# Side-chain replacements in a nanobody designed against plastocyanin

The target was plastocyanin from Rhodobacterales: MFTRRNLLKTALMLPALSFLRPSAAEAAEHKVRMQSMRFSPVTLTIKAGDSVVFENRGPMEHTATAKDKSWDTGNLRKGKSATITFPNKGTFKYDCRWHSAMQGTIIVE

The starting binder was a nanobody (VHH) of 115 residues: QLQLVESGGGLVQAGGSMRLSCAASRNTDGYYMGWHRQAPGKQRELVARIYNGITVRADSVKGRFTISRDNTKNTVYLQMNSLKVEDTAVYYCAAEKVGSDLDYWGQGTQVTVSS

Folding the sequences together gives this model.
Amino acid sequence: MFTRRNLLKTALMLPALSFLRPSAAEAAEHKVRMQSMRFSPVTLTIKAGDSVVFENRGPMEHTATAKDKSWDTGNLRKGKSATITFPNKGTFKYDCRWHSAMQGTIIVE
Amino acid sequence: QLQLVESGGGLVQAGGSMRLSCAASRNTDGYYMGWHRQAPGKQRELVARIYNGITVRADSVKGRFTISRDNTKNTVYLQMNSLKVEDTAVYYCAAEKVGSDLDYWGQGTQVTVSS
Repeated sequence: MFTRRNLLKTALMLPALSFLRPSAAEAAEHKVRMQSMRFSPVTLTIKAGDSVVFENRGPMEHTATAKDKSWDTGNLRKGKSATITFPNKGTFKYDCRWHSAMQGTIIVE
Repeated sequence: QLQLVESGGGLVQAGGSMRLSCAASRNTDGYYMGWHRQAPGKQRELVARIYNGITVRADSVKGRFTISRDNTKNTVYLQMNSLKVEDTAVYYCAAEKVGSDLDYWGQGTQVTVSS
């Protein structure tokens, strides 16, 4: 019959250094598309230090404007983009200044 | 009431770098600080803006220009790298009060990028 020897008794620790040093030096860039009177994705979660490119793929002019007014892409015509860099964590609800039904959220962790 | 003085402009060859400075006459807490530019025959456009560390930057300068702010000196900077002839413009510093129509503008500094 099978031996009851515990192969897990070796004191192999998971590398403690990997949980202590995430690869935090690399800022990522994310995209939000403005098309069909929507922000896509509607909710985007990013890390502090990351950037978001707001790209207008539709025919109408749009903005992405934080409701607390902490940031605003300004007016973006068809095919235009602006990049916003978020250094600190927080939650930012935003909309389009011309189309109040266009709503989105950036969550910075 | 709030005065903005730009410096650091001038002539630079394409591919070069230049740093603009904008000194404010007093504390700028509660203001977007930023740079706009106007090329001959064109409308003035936003280049970059900073508020509470959140930055906005136009697509045309992405990867080349960096805005930063030193609140201890009431100064905002625009680091311009990999300059192109199309970056030639008068660059204006602006302070725009958050939640208000109140804004202040510097007199502008010429940046000329030669090929």

The site comprised the target strand from S81 to F86, nearby strand residues such as E29 and F92, and a loop running from D68 to G74. In the starting model, the binder's second complementarity-determining region (CDR2) lay along that strand, with backbone hydrogen bonds joining binder T55 and R57 to target T85 and T83. Binder Y32 and Y51 met the loop, and framework residue K62 formed a salt bridge with target E29.

Numbering is sequential along each chain and follows no antibody scheme. All structures and binding outcomes were computational estimates, and none was measured.

## Trial 1: R57Y

Binder R57, whose backbone paired with target T83, was replaced by tyrosine. The variant underperformed the starting design in silico, so the start remained the current lead. Y57 kept the backbone bond, and binder Q43, K62 and V98 gained contacts with target R77, T83 and K69, respectively. These contacts did not explain the decline.

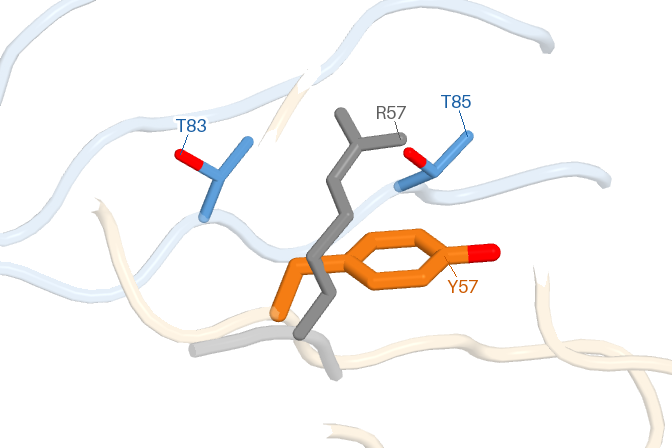
R57Y near target T83 and T85, with the old side chain gray, the new one orange and target residues blue. The close-ups each come from a single predicted structure, whose polar contacts are dashed; a bond that most other predictions lack is treated as absent in the text.

## Trial 2: T28V, Y32W and I54A

Three binder residues changed together. In CDR1, T28 had no stable partner and Y32 hydrogen-bonded to the backbone of target K69, while I54 in CDR2 rested against target W71 and F92. The combination was predicted to be severely damaging and was dropped. The binder could no longer be placed reliably. Lost hydrophobic packing at position 54 was a plausible cause, although this trial could not separate the replacements.

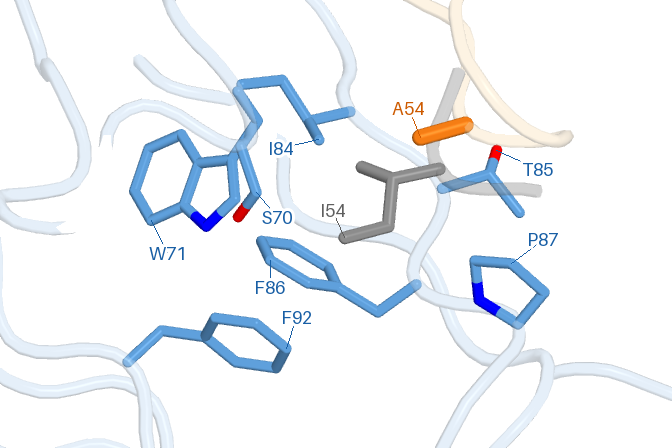
I54A with target W71, F92 and the stretch from I84 to P87.

## Trial 3: G53S

Serine replaced binder G53, a CDR2 residue that only grazed target T85 and P87. The change was predicted to be harmless but offered no clear gain, and the current lead kept glycine. S53 settled against target P87, while binder K62 and V98 picked up target T83 and K69. There appeared to be room for a small side chain here.

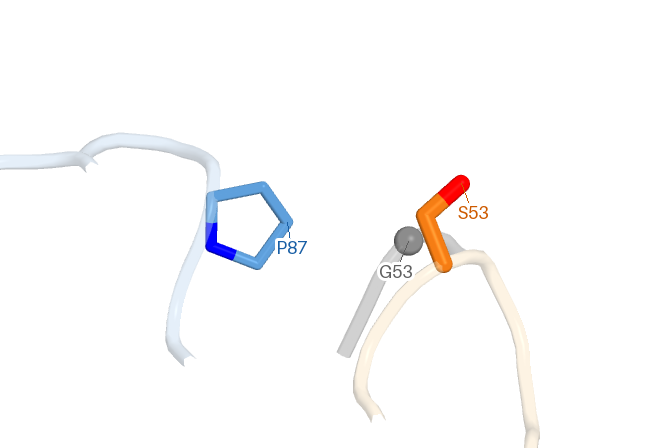
G53S beside target P87.

## Trial 4: Y51S, G53M and G99E

Before these replacements, binder Y51 lay against target S70, G53 skimmed T85 and P87, and G99 in CDR3 brushed K69. The modelled interface deteriorated sharply, and the set was discarded. All three new residues made only glancing contact, although binder Y32 gained packing with target W71 and D72, and binder R49 formed a salt bridge with D72. Removing the ring at position 51 may have been costly, as may replacing two flexible glycines.

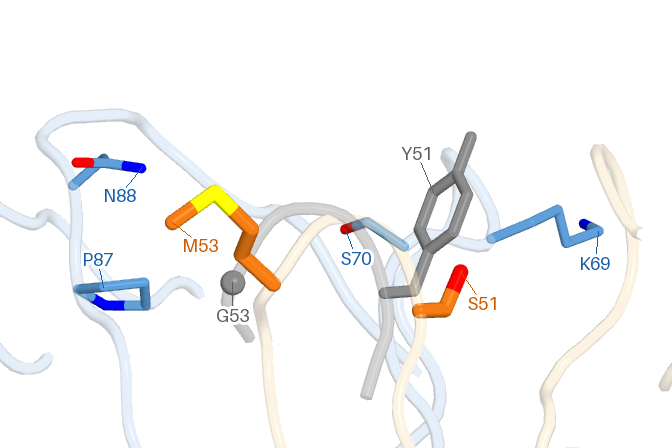
Y51S and G53M with target K69, S70, P87 and N88.

## Trial 5: R57T

Binder R57, the backbone partner of target T83, was changed to threonine. This variant outperformed the start in silico and became the current lead. T57 made the same backbone bond, so no new contact accounted for the gain. Threonine is compact, β-branched and well suited to strands, and it may have supported the pairing better than the larger arginine or tyrosine.

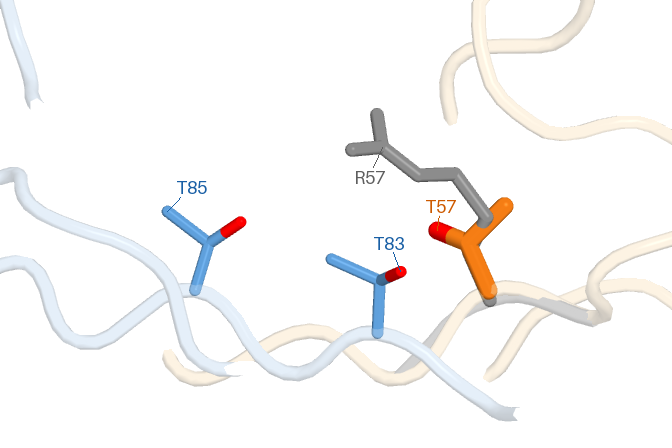
R57T alongside target T83 and T85.

## Trial 6: Y32E

In the current lead, binder Y32 both leaned on target K69 and hydrogen-bonded to its backbone. Glutamate in its place was far inferior by the score, and tyrosine stayed. E32 lost both interactions and made only marginal contact with target W71 and D72. The shorter side chain probably could not reproduce the bond, and its negative charge may have suited a loop containing D68 and D72 poorly.

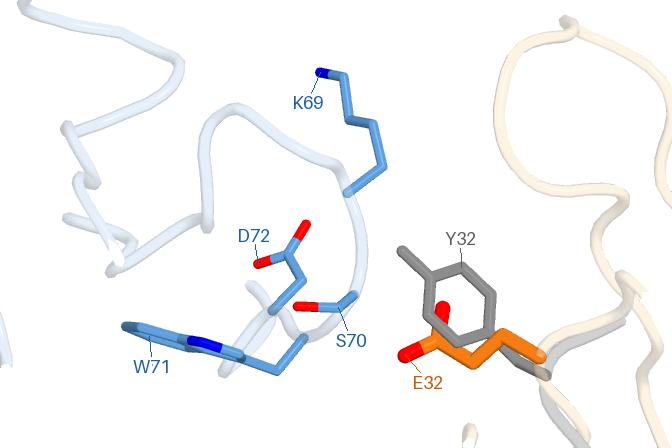
Y32E with the target loop from K69 to D72.

## Trial 7: T55L

Leucine replaced binder T55, which shared a backbone hydrogen bond with target T85. The replacement was predicted to be harmful and was not kept. L55 preserved the bond and even added packing against T85. As at position 57, a small β-branched residue may have held the strand shape better, outweighing the extra contact.

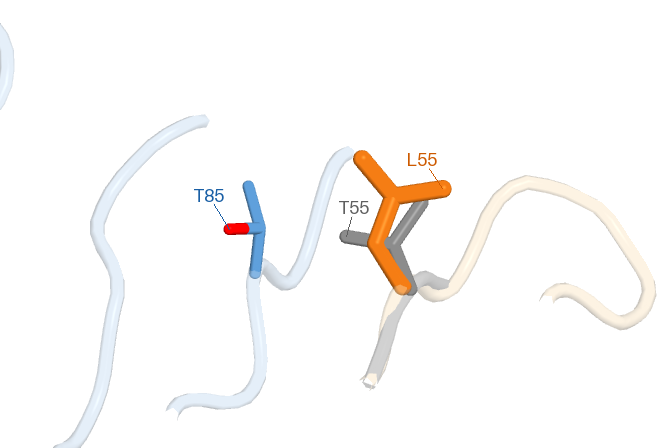
T55L next to target T85.

## Trial 8: I54A

Binder I54, nestled against target W71 and F92, was shortened to alanine with no other change. The variant underperformed the current lead by a wide margin in silico and was set aside. No dependable binding geometry emerged. A methyl group presumably could not cover the aromatic patch, and this loss alone would have been enough to account for trial 2.

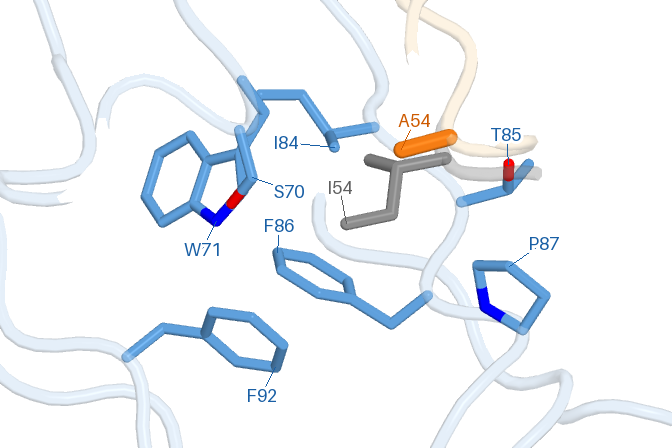
I54A among target residues including W71, F86 and F92.

## Trial 9: Y32W, I54F and T57Y

Larger aromatic residues replaced binder Y32, which contacted target K69; I54, which met W71 and F92; and T57, which paired with T83. The set was predicted to be highly damaging, leaving the current lead unchanged. The binder's position became uncertain. Added bulk may have crowded the interface, but no single replacement could be blamed.

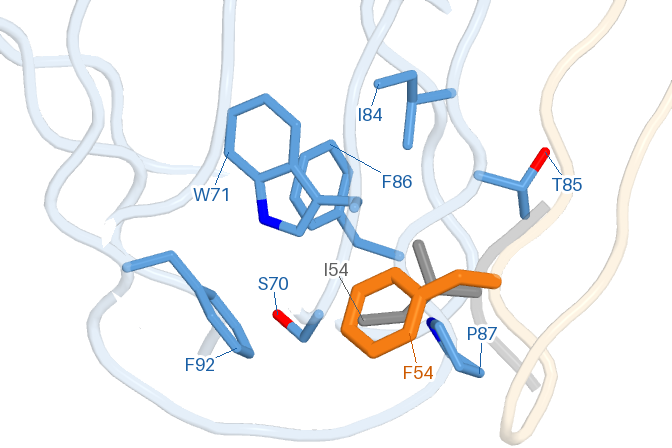
I54F with target W71, F86, F92 and their neighbours.

## Trial 10: V56W

Binder V56 sat between the two paired threonines of CDR2 and touched target T73 and I84. With tryptophan there, the modelled interface deteriorated greatly, so valine was retained. The prediction gave no trustworthy arrangement of the complex. The indole ring was probably too large for the space between the target's loop and strand.

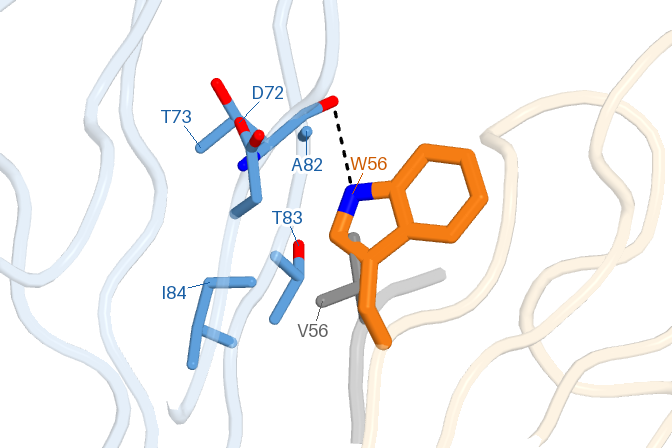
V56W with target D72, T73, A82, T83 and I84.

## Trial 11: R49W

Tryptophan replaced binder R49, a CDR2 residue hydrogen-bonded to the backbone of target D72. The result was markedly inferior by the score and was not carried forward. The binder could not be positioned with confidence. Either the lost bond or the broad, rigid ring could have been responsible, and this trial did not distinguish them.

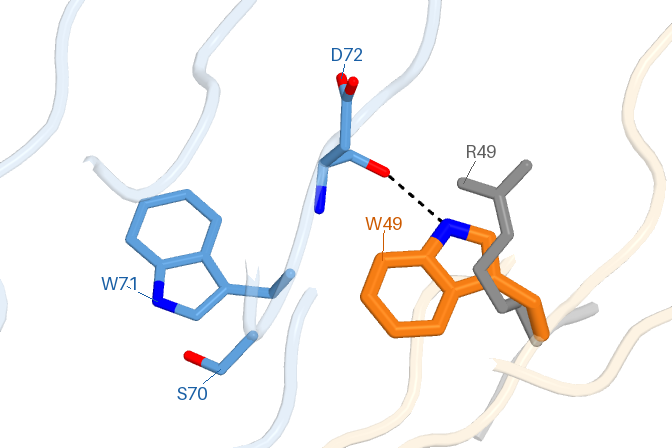
R49W near target S70, W71 and D72.

## Trial 12: Y51F

Binder Y51, which rested on target S70, lost its hydroxyl through replacement by phenylalanine. This was predicted to be tolerated, with essentially no change, and the current lead kept tyrosine. F51 made the same contact, suggesting that the ring supplied the packing and the hydroxyl was dispensable.

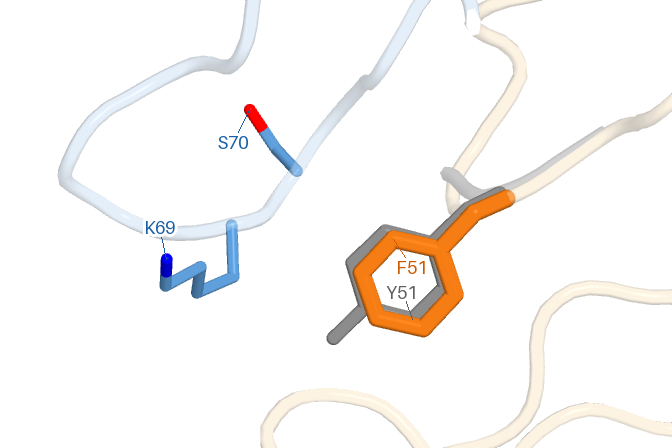
Y51F beside target K69 and S70.

## Trial 13: T55G, V56Y and A58F

These replacements fell along the binder's CDR2 strand, where T55 paired with target T85, V56 contacted T73 and I84, and A58 scarcely reached S81. Together they were predicted to be very harmful, and none was kept. The model offered no reliable placement. Glycine may have loosened the strand, or the rings may have obstructed pairing, as tryptophan at position 56 seemed to do.

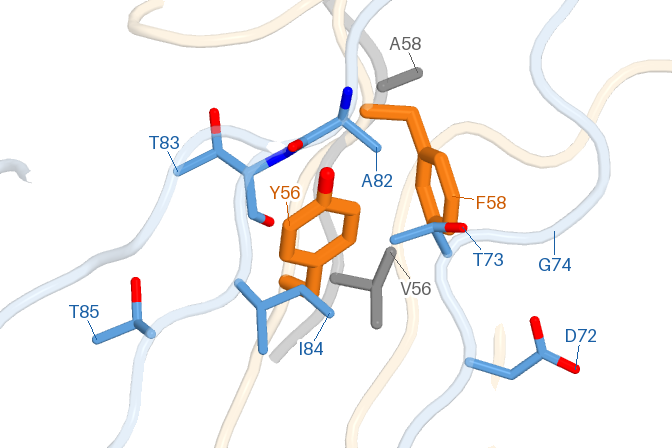
V56Y and A58F, laid onto the earlier design's pose, with target D72 to G74 and A82 to T85.

## Trial 14: N52P

Proline replaced binder N52, which made only faint contact with target P87 and N88. The variant badly underperformed in silico and was dropped. No well-defined complex was obtained. Because proline restricts the backbone and lacks an amide hydrogen, it may have distorted the CDR2 turn that presented I54.

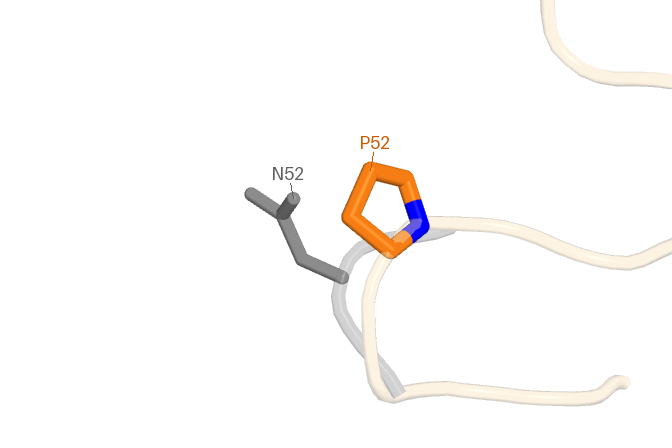
N52P, with no target residue close enough to be drawn.

## Trial 15: Y32R, R49A and Y51F

Three binder residues facing the target loop changed together. Y32 and R49 had hydrogen-bonded to the backbones of target K69 and D72, and Y32 and Y51 had leaned on K69 and S70. The variant was far superior by the score and became the current lead, carrying T57 with it.

R32 kept the bond to K69 despite lying near the like charge of target R97. A49 had no persistent contact, and F51 stayed on S70. Elsewhere, binder V56 gained packing with target D72, and binder K62 hydrogen-bonded to target T83.

Y51F alone had been neutral, which pointed to Y32R, R49A or their interplay with it, without isolating any. Arginine may have suited the acidic loop, and alanine may have let the surfaces settle closer. Since the R49 bond was expendable here, bulk became the likelier explanation for trial 11.

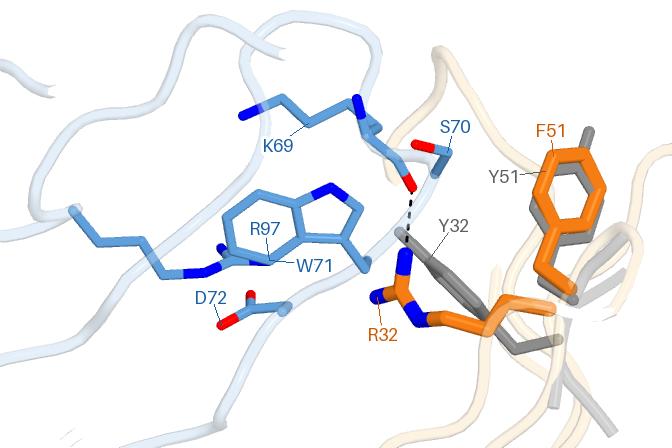
Y32R and Y51F with target K69 to D72 and R97.

## Trial 16: G53W

Binder G53, still only lightly touching target T85 and P87, was replaced by tryptophan. The modelled interface deteriorated, and glycine remained. W53 lay against P87, as serine had without benefit. The turn apparently accepted a small side chain more readily than a large one, although the contacts did not show why.

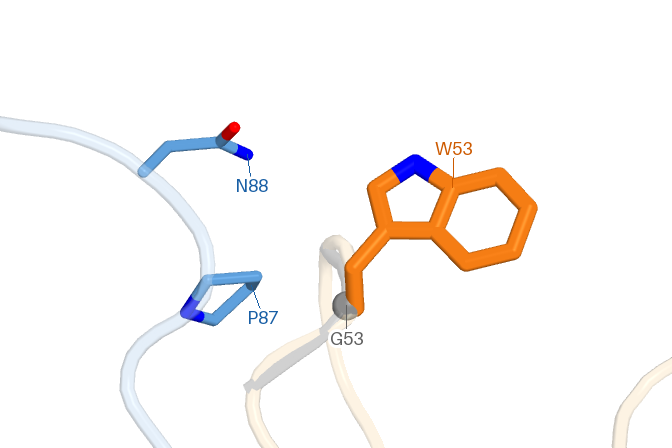
G53W near target P87 and N88.

## Trial 17: I54Y

Tyrosine replaced binder I54, which in the current lead contacted target W71, F86 and F92. The change was predicted to be strongly damaging and was not adopted. Y54 retained those partners and added target P87, so wider contact did not mean a better fit. The hydrophobic patch probably matched isoleucine's shape better than a longer ring with a polar tip.

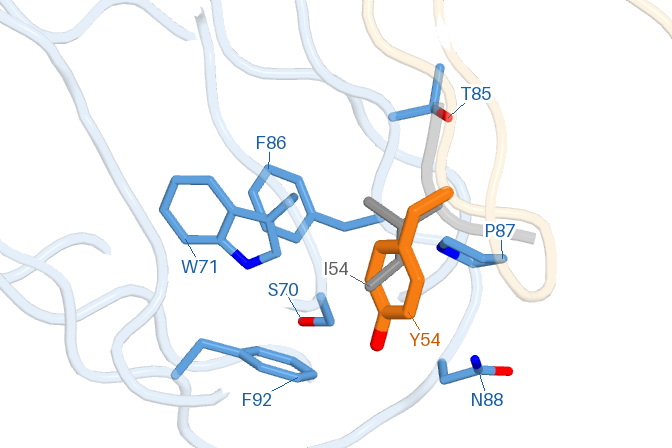
I54Y with target residues including W71, F86, P87 and F92.

## The final design and what the target favored

The best design came from trial 15. It carried Y32R, R49A, Y51F and R57T, and it far outperformed the start in silico, with a confidently predicted interface.

Its sequence was: QLQLVESGGGLVQAGGSMRLSCAASRNTDGYRMGWHRQAPGKQRELVAAIFNGITVTADSVKGRFTISRDNTKNTVYLQMNSLKVEDTAVYYCAAEKVGSDLDYWGQGTQVTVSS

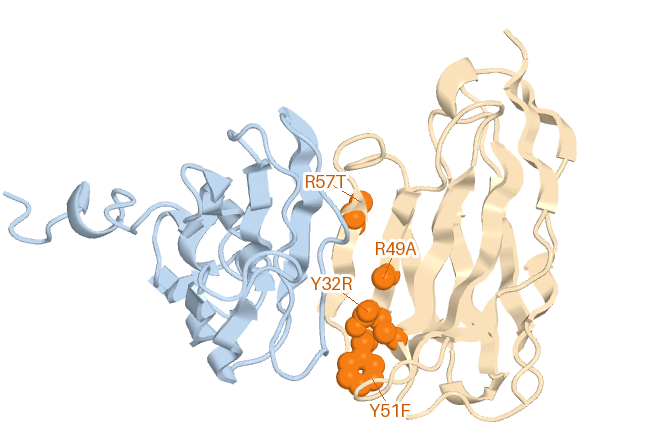
The whole final complex, with the target pale blue, the binder pale orange and side chains that differ from the start as orange spheres.

The predictions favored a binder that paired with the target strand, through backbone bonds from binder T55, T57 and D59 to target T85, T83 and S81. Threonine was the best residue tried at positions 55 and 57. Hydrophobic packing favored branched aliphatic side chains, with binder I54 on target W71, F86 and F92, and binder V56 against target D72, T73 and I84.

At the target loop, the favored combination was a hydrogen-bonding arginine at binder position 32, a small residue at 49 and an aromatic ring at 51. Binder K62, Q43 and V98 added contacts with target E29, R77 and K69, respectively, but were never varied.

The predictions argued against alanine or aromatic rings at binder position 54, large rings at 49, 53, 56 and 57, glutamate at 32 and proline at 52. Overall, they favored compact side chains along the paired strand over larger ones, even when those touched more of the target.